The target is a carboxypeptidase regulatory-like domain-containing protein from Nostoc.

Target sequence: MIPLIRSYTRSGVITDTQGQAIAGARVEAIQLDRGTRRFSVTNGAGVYYLEGLPQGKYALKINGKSAGSMKLEESSEAFQELNLQQPSIP

Starting nanobody, numbered sequentially along the chain: QVQLVESGGGLVQAGGSLRLSCAASGSTSSFDFEGWYRQAPGKERELVAAIDIDDGGQYYADSVKGRFTISRDNAKNTVYLQMNSLKPEDTAVYYCAAINFEGDRRYWGQGTQVTVSS

Predicted complex (target, then binder):
């Protein structure tokens, strides 16, 4: 029996609170129900690229600060653009 | 060695409230996340809510957002789940969990039953 293994990719631009792209930002996806953690550092255009993401609920962080969440499930697109903004100070 | 002990479950009428507690003991300084998961009969366990130990960031399943609140008392090593506006579909065994990414480890409590009657 071949196990079904789904792998998802998310990519997009990270912007600051003024809407400007942030190069060198560390973007993390942290799977809350398993142990998967993936990260990507934005390039000169502020683009990150996270692949190899299994299904699950994820915490998202930009430079160590919480930046929202996402859910990857069987119906989710295998690749999807996800643009994120660095969170403001609460 | 880590222990997670849940309390606060029980029987409640729909629309009611409960507060679950999870006291952690042992080597707890390495936790990255703590949270609550639930499993209803015949269903897979699902995430309910989680809290980031370092920055307090909170994460919720869509089905409980706006009704449940997770919080943590760092001095007591205790995480809480305040459950308001309870519905019969919230009926499940609720498990406390802690996650240590560096050690690739997950810790689970024994579970506490929450039953919501209509």
């Amino acid at each position: 029996m071949i196990p079904l293994i789904r792998s998802y990719t998310r990519s997009g631009v990270i912007t600051d609170t003024q809407g400007q792209a942030i190069a060198g930002a560390r973007v993390e996806a942290i799977q809350l129900d398993r142990g998967t953690r993936r990260f990507s550092v934005t390039n000169g255009a502020g683009v990150y690229y996270l692949e190899g993401l299994p299904q699950g609920k994820y915490a998202l962080k930009i430079n160590g600060k919480s930046a929202g969440s996402m859910k990857l499930e069987e119906s989710s697109e295998a690749f999807q653009e996800l643009n994120l903004q660095q969170p403001s100070i609460p | 060695q880590v222990q997670l002990v849940e309390s606060g479950g029980g029987l409640v009428q729909a629309g009611g409230s409960l507060r679950l507690s999870c006291a952690a003991s042992g080597s707890t300084s390495s936790f990255d996340f703590e949270g609550w998961y639930r499993q209803a009969p015949g269903k897979e366990r699902e995430l309910v809510a989680a809290i980031d130990i370092d920055d307090g960031g909170q994460y919720y399943a869509d089905s409980v957002k706006g009704r449940f609140t997770i919080s943590r008392d760092n001095a007591k090593n205790t995480v809480y789940l305040q459950m308001n506006s309870l519905k019969p579909e919230d009926t499940a065994v609720y498990y406390c969990a802690a996650i240590n990414f560096e050690g690739d480890r997950r810790y689970w409590g024994q579970g506490t039953q929450v039953t919501v009657s209509s």

All structures and binding effects here are computed; none was measured in a laboratory.

## Candidate 1

How does Tyr59Ser, in the nanobody's CDR2, affect predicted binding? The starting design, our first incumbent, has no reliable placement on the target, so Tyr59 has no known partners.

Prediction: Binding becomes less favourable. The mutant cannot be placed either, leaving no contacts to explain the decline.

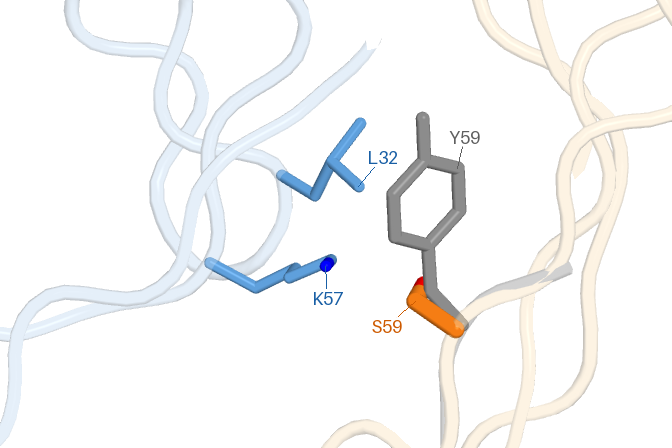
Tyr59Ser near target Leu32 and Lys57, with the old binder laid onto the new pose; close-ups show old side chains in gray, new ones in orange and target residues in blue. Each close-up shows one of several predicted models, with close polar atoms joined by dashes; the text goes by what most predictions agree on, which may be fewer bonds.

## Candidate 2

Does Asp55Leu, which trades a CDR2 charge for a hydrocarbon, give stronger predicted binding than the incumbent? Asp55 likewise has no assignable contacts.

Prediction: No, binding weakens. The complex remains uncertain, so the cause is unclear.

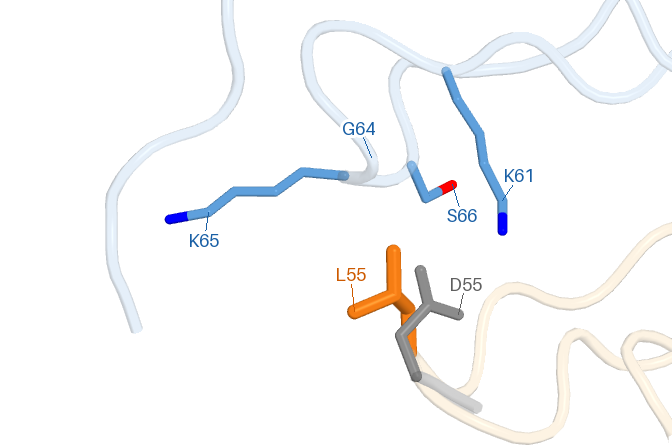
Asp55Leu with target Lys61, Gly64, Lys65 and Ser66.

## Candidate 3

Is Asp52Met, also in CDR2, likely to hurt the interaction? Again, we cannot say what the aspartate touches.

Prediction: No, it should help, and this becomes the incumbent. A credible complex emerges, with Met52 lying against the target's Lys61. Lysine has a long hydrocarbon stem beneath its charge, which probably suits a flexible, nonpolar neighbour.

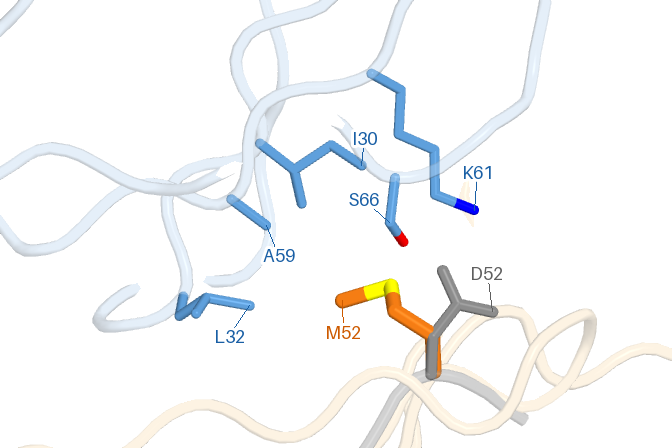
Asp52Met with target Ile30, Leu32, Ala59, Lys61 and Ser66.

## Candidate 4

What does Met52Glu do to the computed favourability of binding? The methionine rests on the target's positively charged Lys61.

Prediction: It falls sharply, and the binding mode dissolves. An acid beside a lysine sounds attractive, but neither Asp nor Glu gives a dependable complex here. Shedding water from a carboxylate may cost more than the pairing returns.

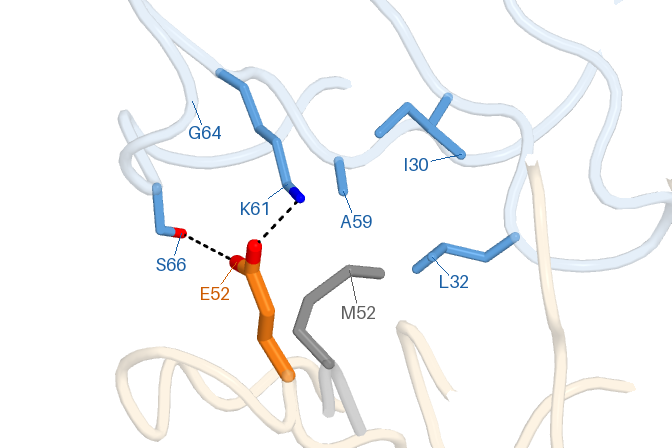
Met52Glu with target Leu32, Ala59, Lys61 and Ser66.

## Candidate 5

Does Ala50Thr + Asp54Asn + Tyr59Phe, all in CDR2, strengthen predicted binding? On the target, Ala50 touches Leu32, Asp54 forms a salt bridge with Lys61, and Tyr59 covers Leu32, Ala59 and Ser69.

Prediction: No, binding weakens greatly, with no trustworthy arrangement left. Added bulk at 50, the lost charge at 54 or the missing hydroxyl at 59 could each be responsible.

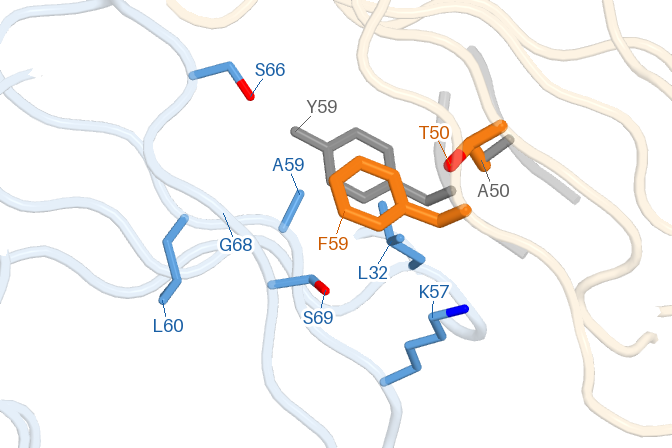
Tyr59Phe and Ala50Thr with target Leu32, Lys57, Ala59 and Ser69.

## Candidate 6

Would you expect Phe33Tyr + Gly57Thr + Arg106Phe to harm the interaction? Phe33, in CDR1, contacts the target's Ile30, Leu32 and Gly35, while Gly57, in CDR2, only grazes its Ser66. Arg106, in CDR3, leans on the target's Arg34 and hydrogen-bonds to its backbone, bringing like charges together.

Prediction: No, it should help greatly, and all three mutations enter the incumbent. Tyr33 gives up target Ile30 but adds a hydrogen bond to the Leu32 backbone. Thr57 nestles against target Ser66 and hydrogen-bonds to it, although the binder's Asp55 loses its bond to that serine's backbone. Phe106 lies over target Arg34 and Gly35. New hydrogen bonds and relief of repulsion plausibly contribute, but we cannot divide the credit.

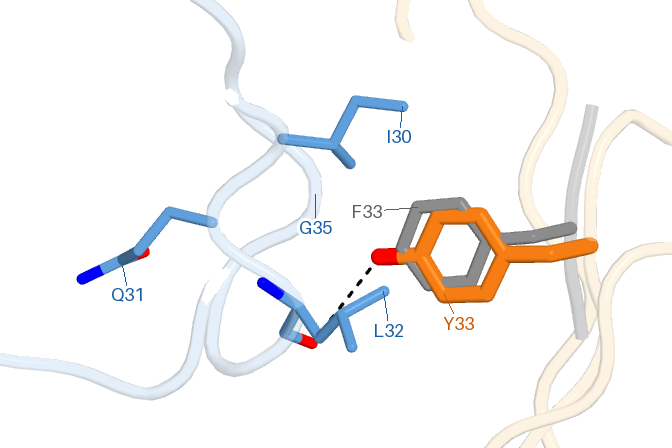
Phe33Tyr with target Ile30, Gln31, Leu32 and Gly35.

## Candidate 7

How does predicted binding respond to Tyr59Ser in this new background? The tyrosine spans the target's Leu32, Ala59 and Ser69.

Prediction: It drops steeply, and the nanobody loses its defined position. Serine retains a hydroxyl but presumably cannot cover the surface that the ring does.

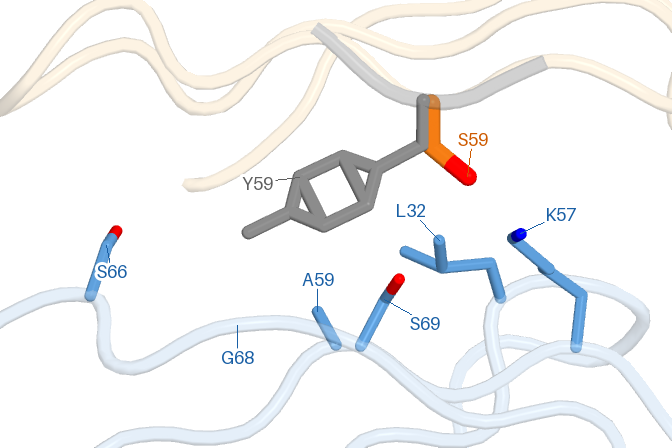
Tyr59Ser laid onto the earlier design's pose, with target Leu32, Ala59 and Ser69.

## Candidate 8

Is Ala50Pro + Tyr59Ser + Phe106Asn expected to bind more tightly than the incumbent? Ala50 and Tyr59 both meet the target's Leu32, Tyr59 also reaches its Ala59 and Ser69, and Phe106 covers its Arg34 and Gly35.

Prediction: No, binding is far weaker, and no clear complex forms. Tyr59Ser is already very costly alone, so we learn little about the other two mutations.

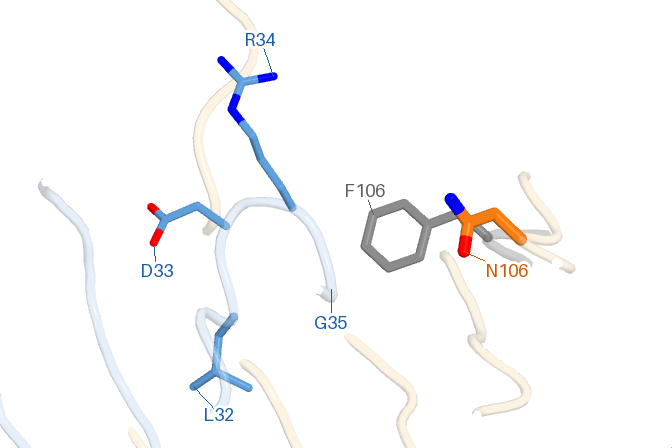
Phe106Asn laid onto the earlier design's pose, with target Leu32, Asp33, Arg34 and Gly35.

## Candidate 9

Might Tyr33Val + Ala50Leu + Asp54Ile damage the interaction? Tyr33 hydrogen-bonds to the target's Leu32 backbone and touches Leu32 and Gly35. Ala50 adjoins the same leucine, and Asp54 pairs with target Lys61.

Prediction: Yes, it likely does severe harm, leaving the placement unresolved. Valine and isoleucine cannot make those polar bonds, and leucine may crowd position 50, though none is tested separately.

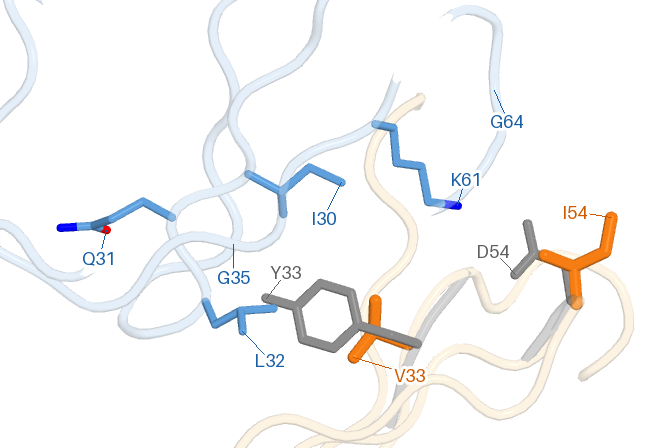
Tyr33Val and Asp54Ile laid onto the earlier design's pose, with target Leu32, Gly35 and Lys61.

## Candidate 10

Which way does Tyr59Asn move the computed favourability of binding? Recall the ring's contacts with target Leu32, Ala59 and Ser69.

Prediction: Down, by a wide margin, and the docking becomes unreliable. Like serine, asparagine is probably too small and polar for this largely nonpolar patch.

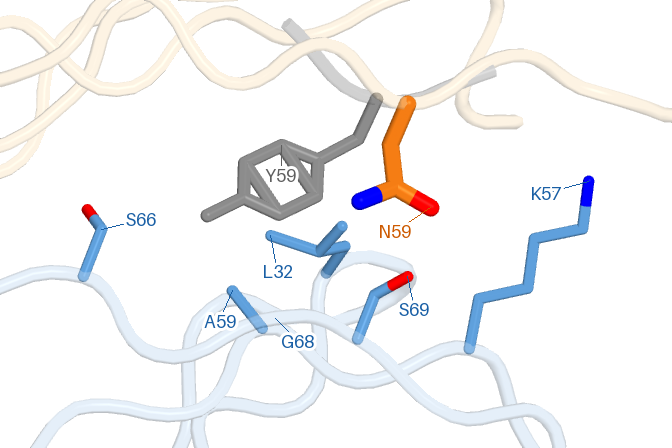
Tyr59Asn with target Leu32, Lys57, Ala59 and Ser69.

## Candidate 11

Does Phe106Leu bring stronger predicted binding? The phenyl ring sits on the target's Arg34 and Gly35.

Prediction: No, binding weakens drastically, with no settled orientation. Being hydrophobic and uncharged seems insufficient. A flat aromatic face may fit against arginine and the exposed backbone at glycine better than a branched chain does.

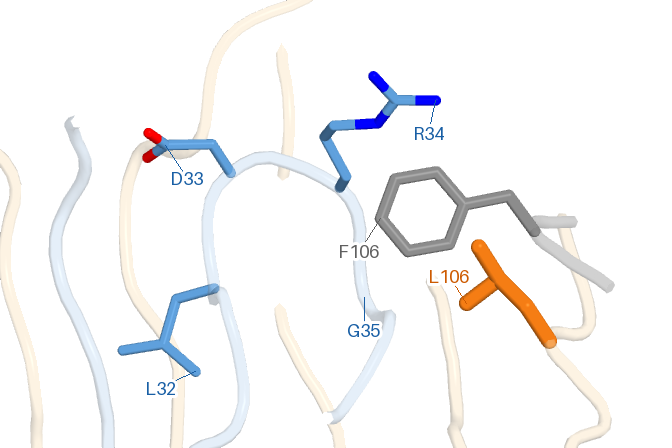
Phe106Leu with target Leu32, Asp33, Arg34 and Gly35.

## Candidate 12

Is Tyr33Phe + Thr57His + Tyr59Ala likely to impair the interaction? On the target, Tyr33 touches Gly35 and Leu32 and bonds to the latter's backbone, Thr57 bonds to Ser66, and Tyr59 covers Leu32, Ala59 and Ser69.

Prediction: Yes, probably badly, and the complex is no longer well defined. Other small residues at 59 make alanine a suspect, but losing the hydroxyls at 33 and 57 may also matter.

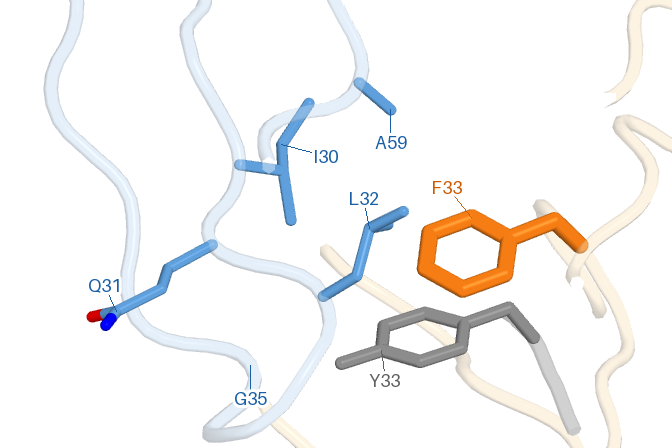
Tyr33Phe with target Ile30, Gln31, Leu32 and Gly35.

## Candidate 13

How is predicted binding affected by Ile99Val, which removes one carbon from CDR3? The isoleucine touches the target's Gly35.

Prediction: It becomes more favourable, and Val99 joins the incumbent. Valine touches the same glycine, so the contacts do not explain the gain. Perhaps the shorter side chain fits more comfortably.

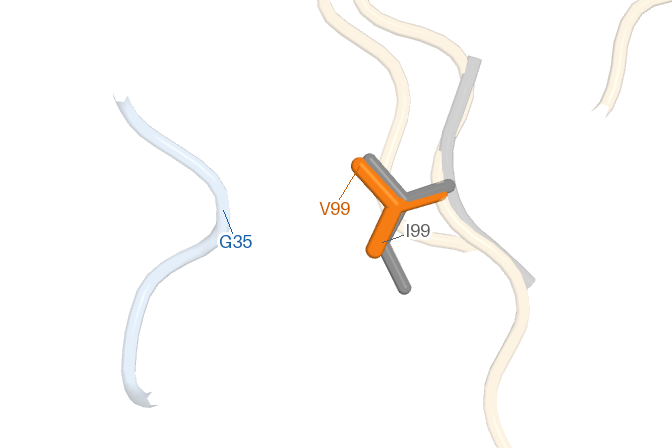
Ile99Val with target Gly35.

## Candidate 14

Does Tyr59Ile improve on the incumbent's predicted affinity? Here an aliphatic chain replaces the ring over target Leu32, Ala59 and Ser69.

Prediction: No, affinity falls a long way. Ile59 keeps all those partners and adds target Lys57, but look elsewhere: the binder's Tyr33 loses a hydrogen bond to the target's Gly35 backbone, Tyr37 leaves target Asp33, and Met52 leaves target Lys61. Tyrosine's shape may seat the whole nanobody in a way that isoleucine's cannot.

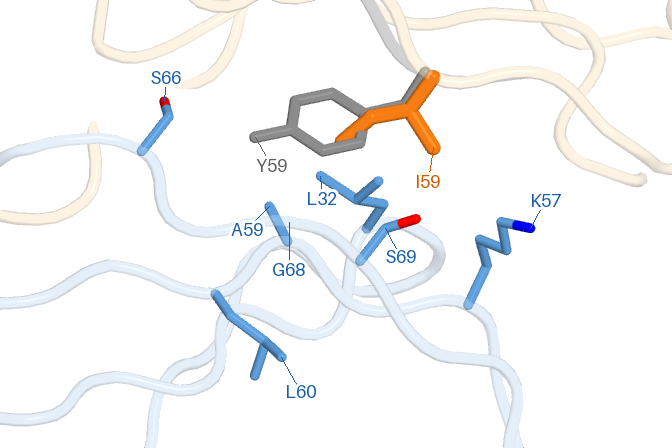
Tyr59Ile with target Leu32, Lys57, Ala59 and Ser69.

## Candidate 15

Should we expect Ala50Leu + Phe101Thr + Phe106Thr to hurt the interaction? Ala50 meets the target's Leu32. In CDR3, Phe101 rests on target Ile30 and Arg37, and Phe106 on target Arg34 and Gly35.

Prediction: Yes, it likely hurts a great deal, and no convincing fit survives. Losing the ring at 106 might suffice, given candidate 11, though the other mutations could contribute.

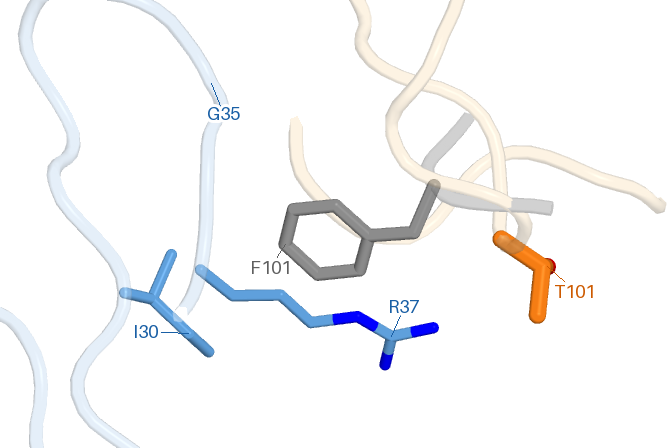
Phe101Thr laid onto the earlier design's pose, with target Ile30, Gly35 and Arg37.

## Candidate 16

What happens to computed binding with Met52Val? Methionine lies along the target's Lys61.

Prediction: It becomes much less favourable, and the placement turns uncertain. Valine is nonpolar but short and branched. Taken with Asp and Glu, this suggests that the position needs both reach and nonpolar character.

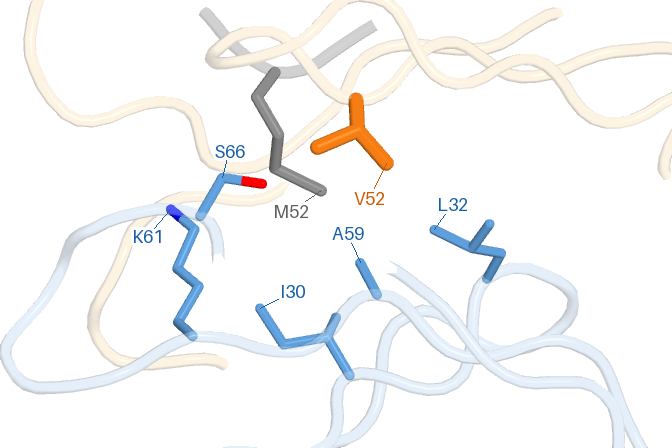
Met52Val with target Ile30, Leu32, Ala59, Lys61 and Ser66.

## Candidate 17

Does Asp54Gln + Tyr59Trp + Phe106Asp yield tighter modelled binding? On the target, Asp54 pairs with Lys61, Tyr59 spans Leu32, Ala59 and Ser69, and Phe106 covers Arg34 and Gly35.

Prediction: No, binding is much weaker and lacks a dependable geometry. Any attraction between Asp106 and target Arg34 apparently fails to offset the combined changes. Tryptophan cannot be judged separately.

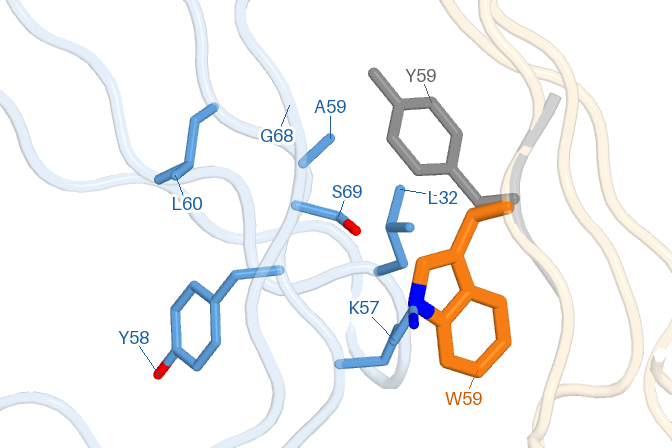
Tyr59Trp laid onto the earlier design's pose, with target Leu32, Lys57, Ala59 and Ser69.

## Candidate 18

Is Phe101Leu likely to set the interaction back? This ring contacts the target's Ile30 and Arg37.

Prediction: No, it should help, and Leu101 is kept. Leucine retains target Ile30 and exchanges Arg37 for Gly35, while the binder's Tyr33 no longer presses on that glycine. A smaller nonpolar side chain may settle more closely against these strands.

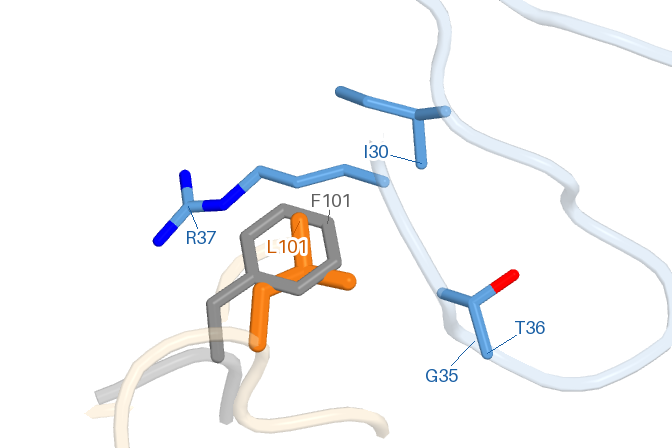
Phe101Leu with target Ile30, Gly35, Thr36 and Arg37.

## What the target wants

Candidate 18 is the best overall, carrying Phe33Tyr + Asp52Met + Gly57Thr + Ile99Val + Phe101Leu + Arg106Phe. It has a confidently modelled interface and is predicted to bind far better than the start.

Final sequence: QVQLVESGGGLVQAGGSLRLSCAASGSTSSFDYEGWYRQAPGKERELVAAIMIDDGTQYYADSVKGRFTISRDNAKNTVYLQMNSLKPEDTAVYYCAAVNLEGDRFYWGQGTQVTVSS

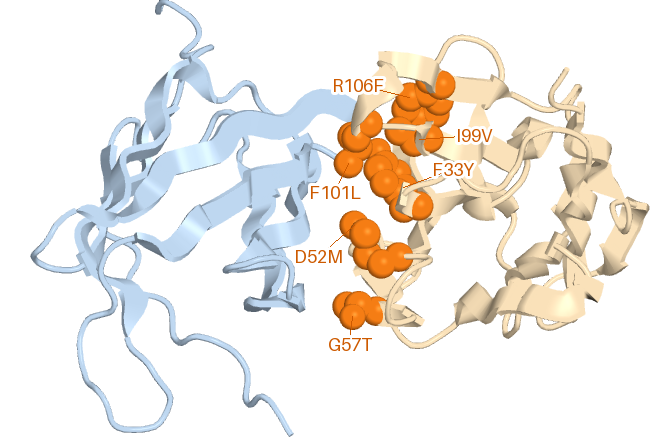
The final complex, with the target pale blue, the binder pale orange and side chains that differ from the start as orange spheres.

The predictions favour a binder that surrounds the target's Leu32 loop. The binder's Tyr33, Leu47, Ala50 and Tyr59 enclose that leucine, while Tyr33 and Tyr37 hydrogen-bond to its backbone. Single mutations support tyrosine at 59, long nonpolar methionine at 52, an aromatic ring at 106, and the smaller aliphatics valine at 99 and leucine at 101.

Polar contacts complete the modelled interface. The binder's Asp55 and Thr57 hydrogen-bond to target Ser66, and its Asp54, Asp62 and Glu102 form salt bridges with target Lys61, Lys71 and Arg37, respectively. Their individual worth is not established.

The predictions argue against acids or valine at 52, small polar residues or isoleucine at 59, and leucine at 106. More tentatively, since the evidence comes from combined mutations, they favour keeping position 50 small, 54 acidic and 106 free of positive charge.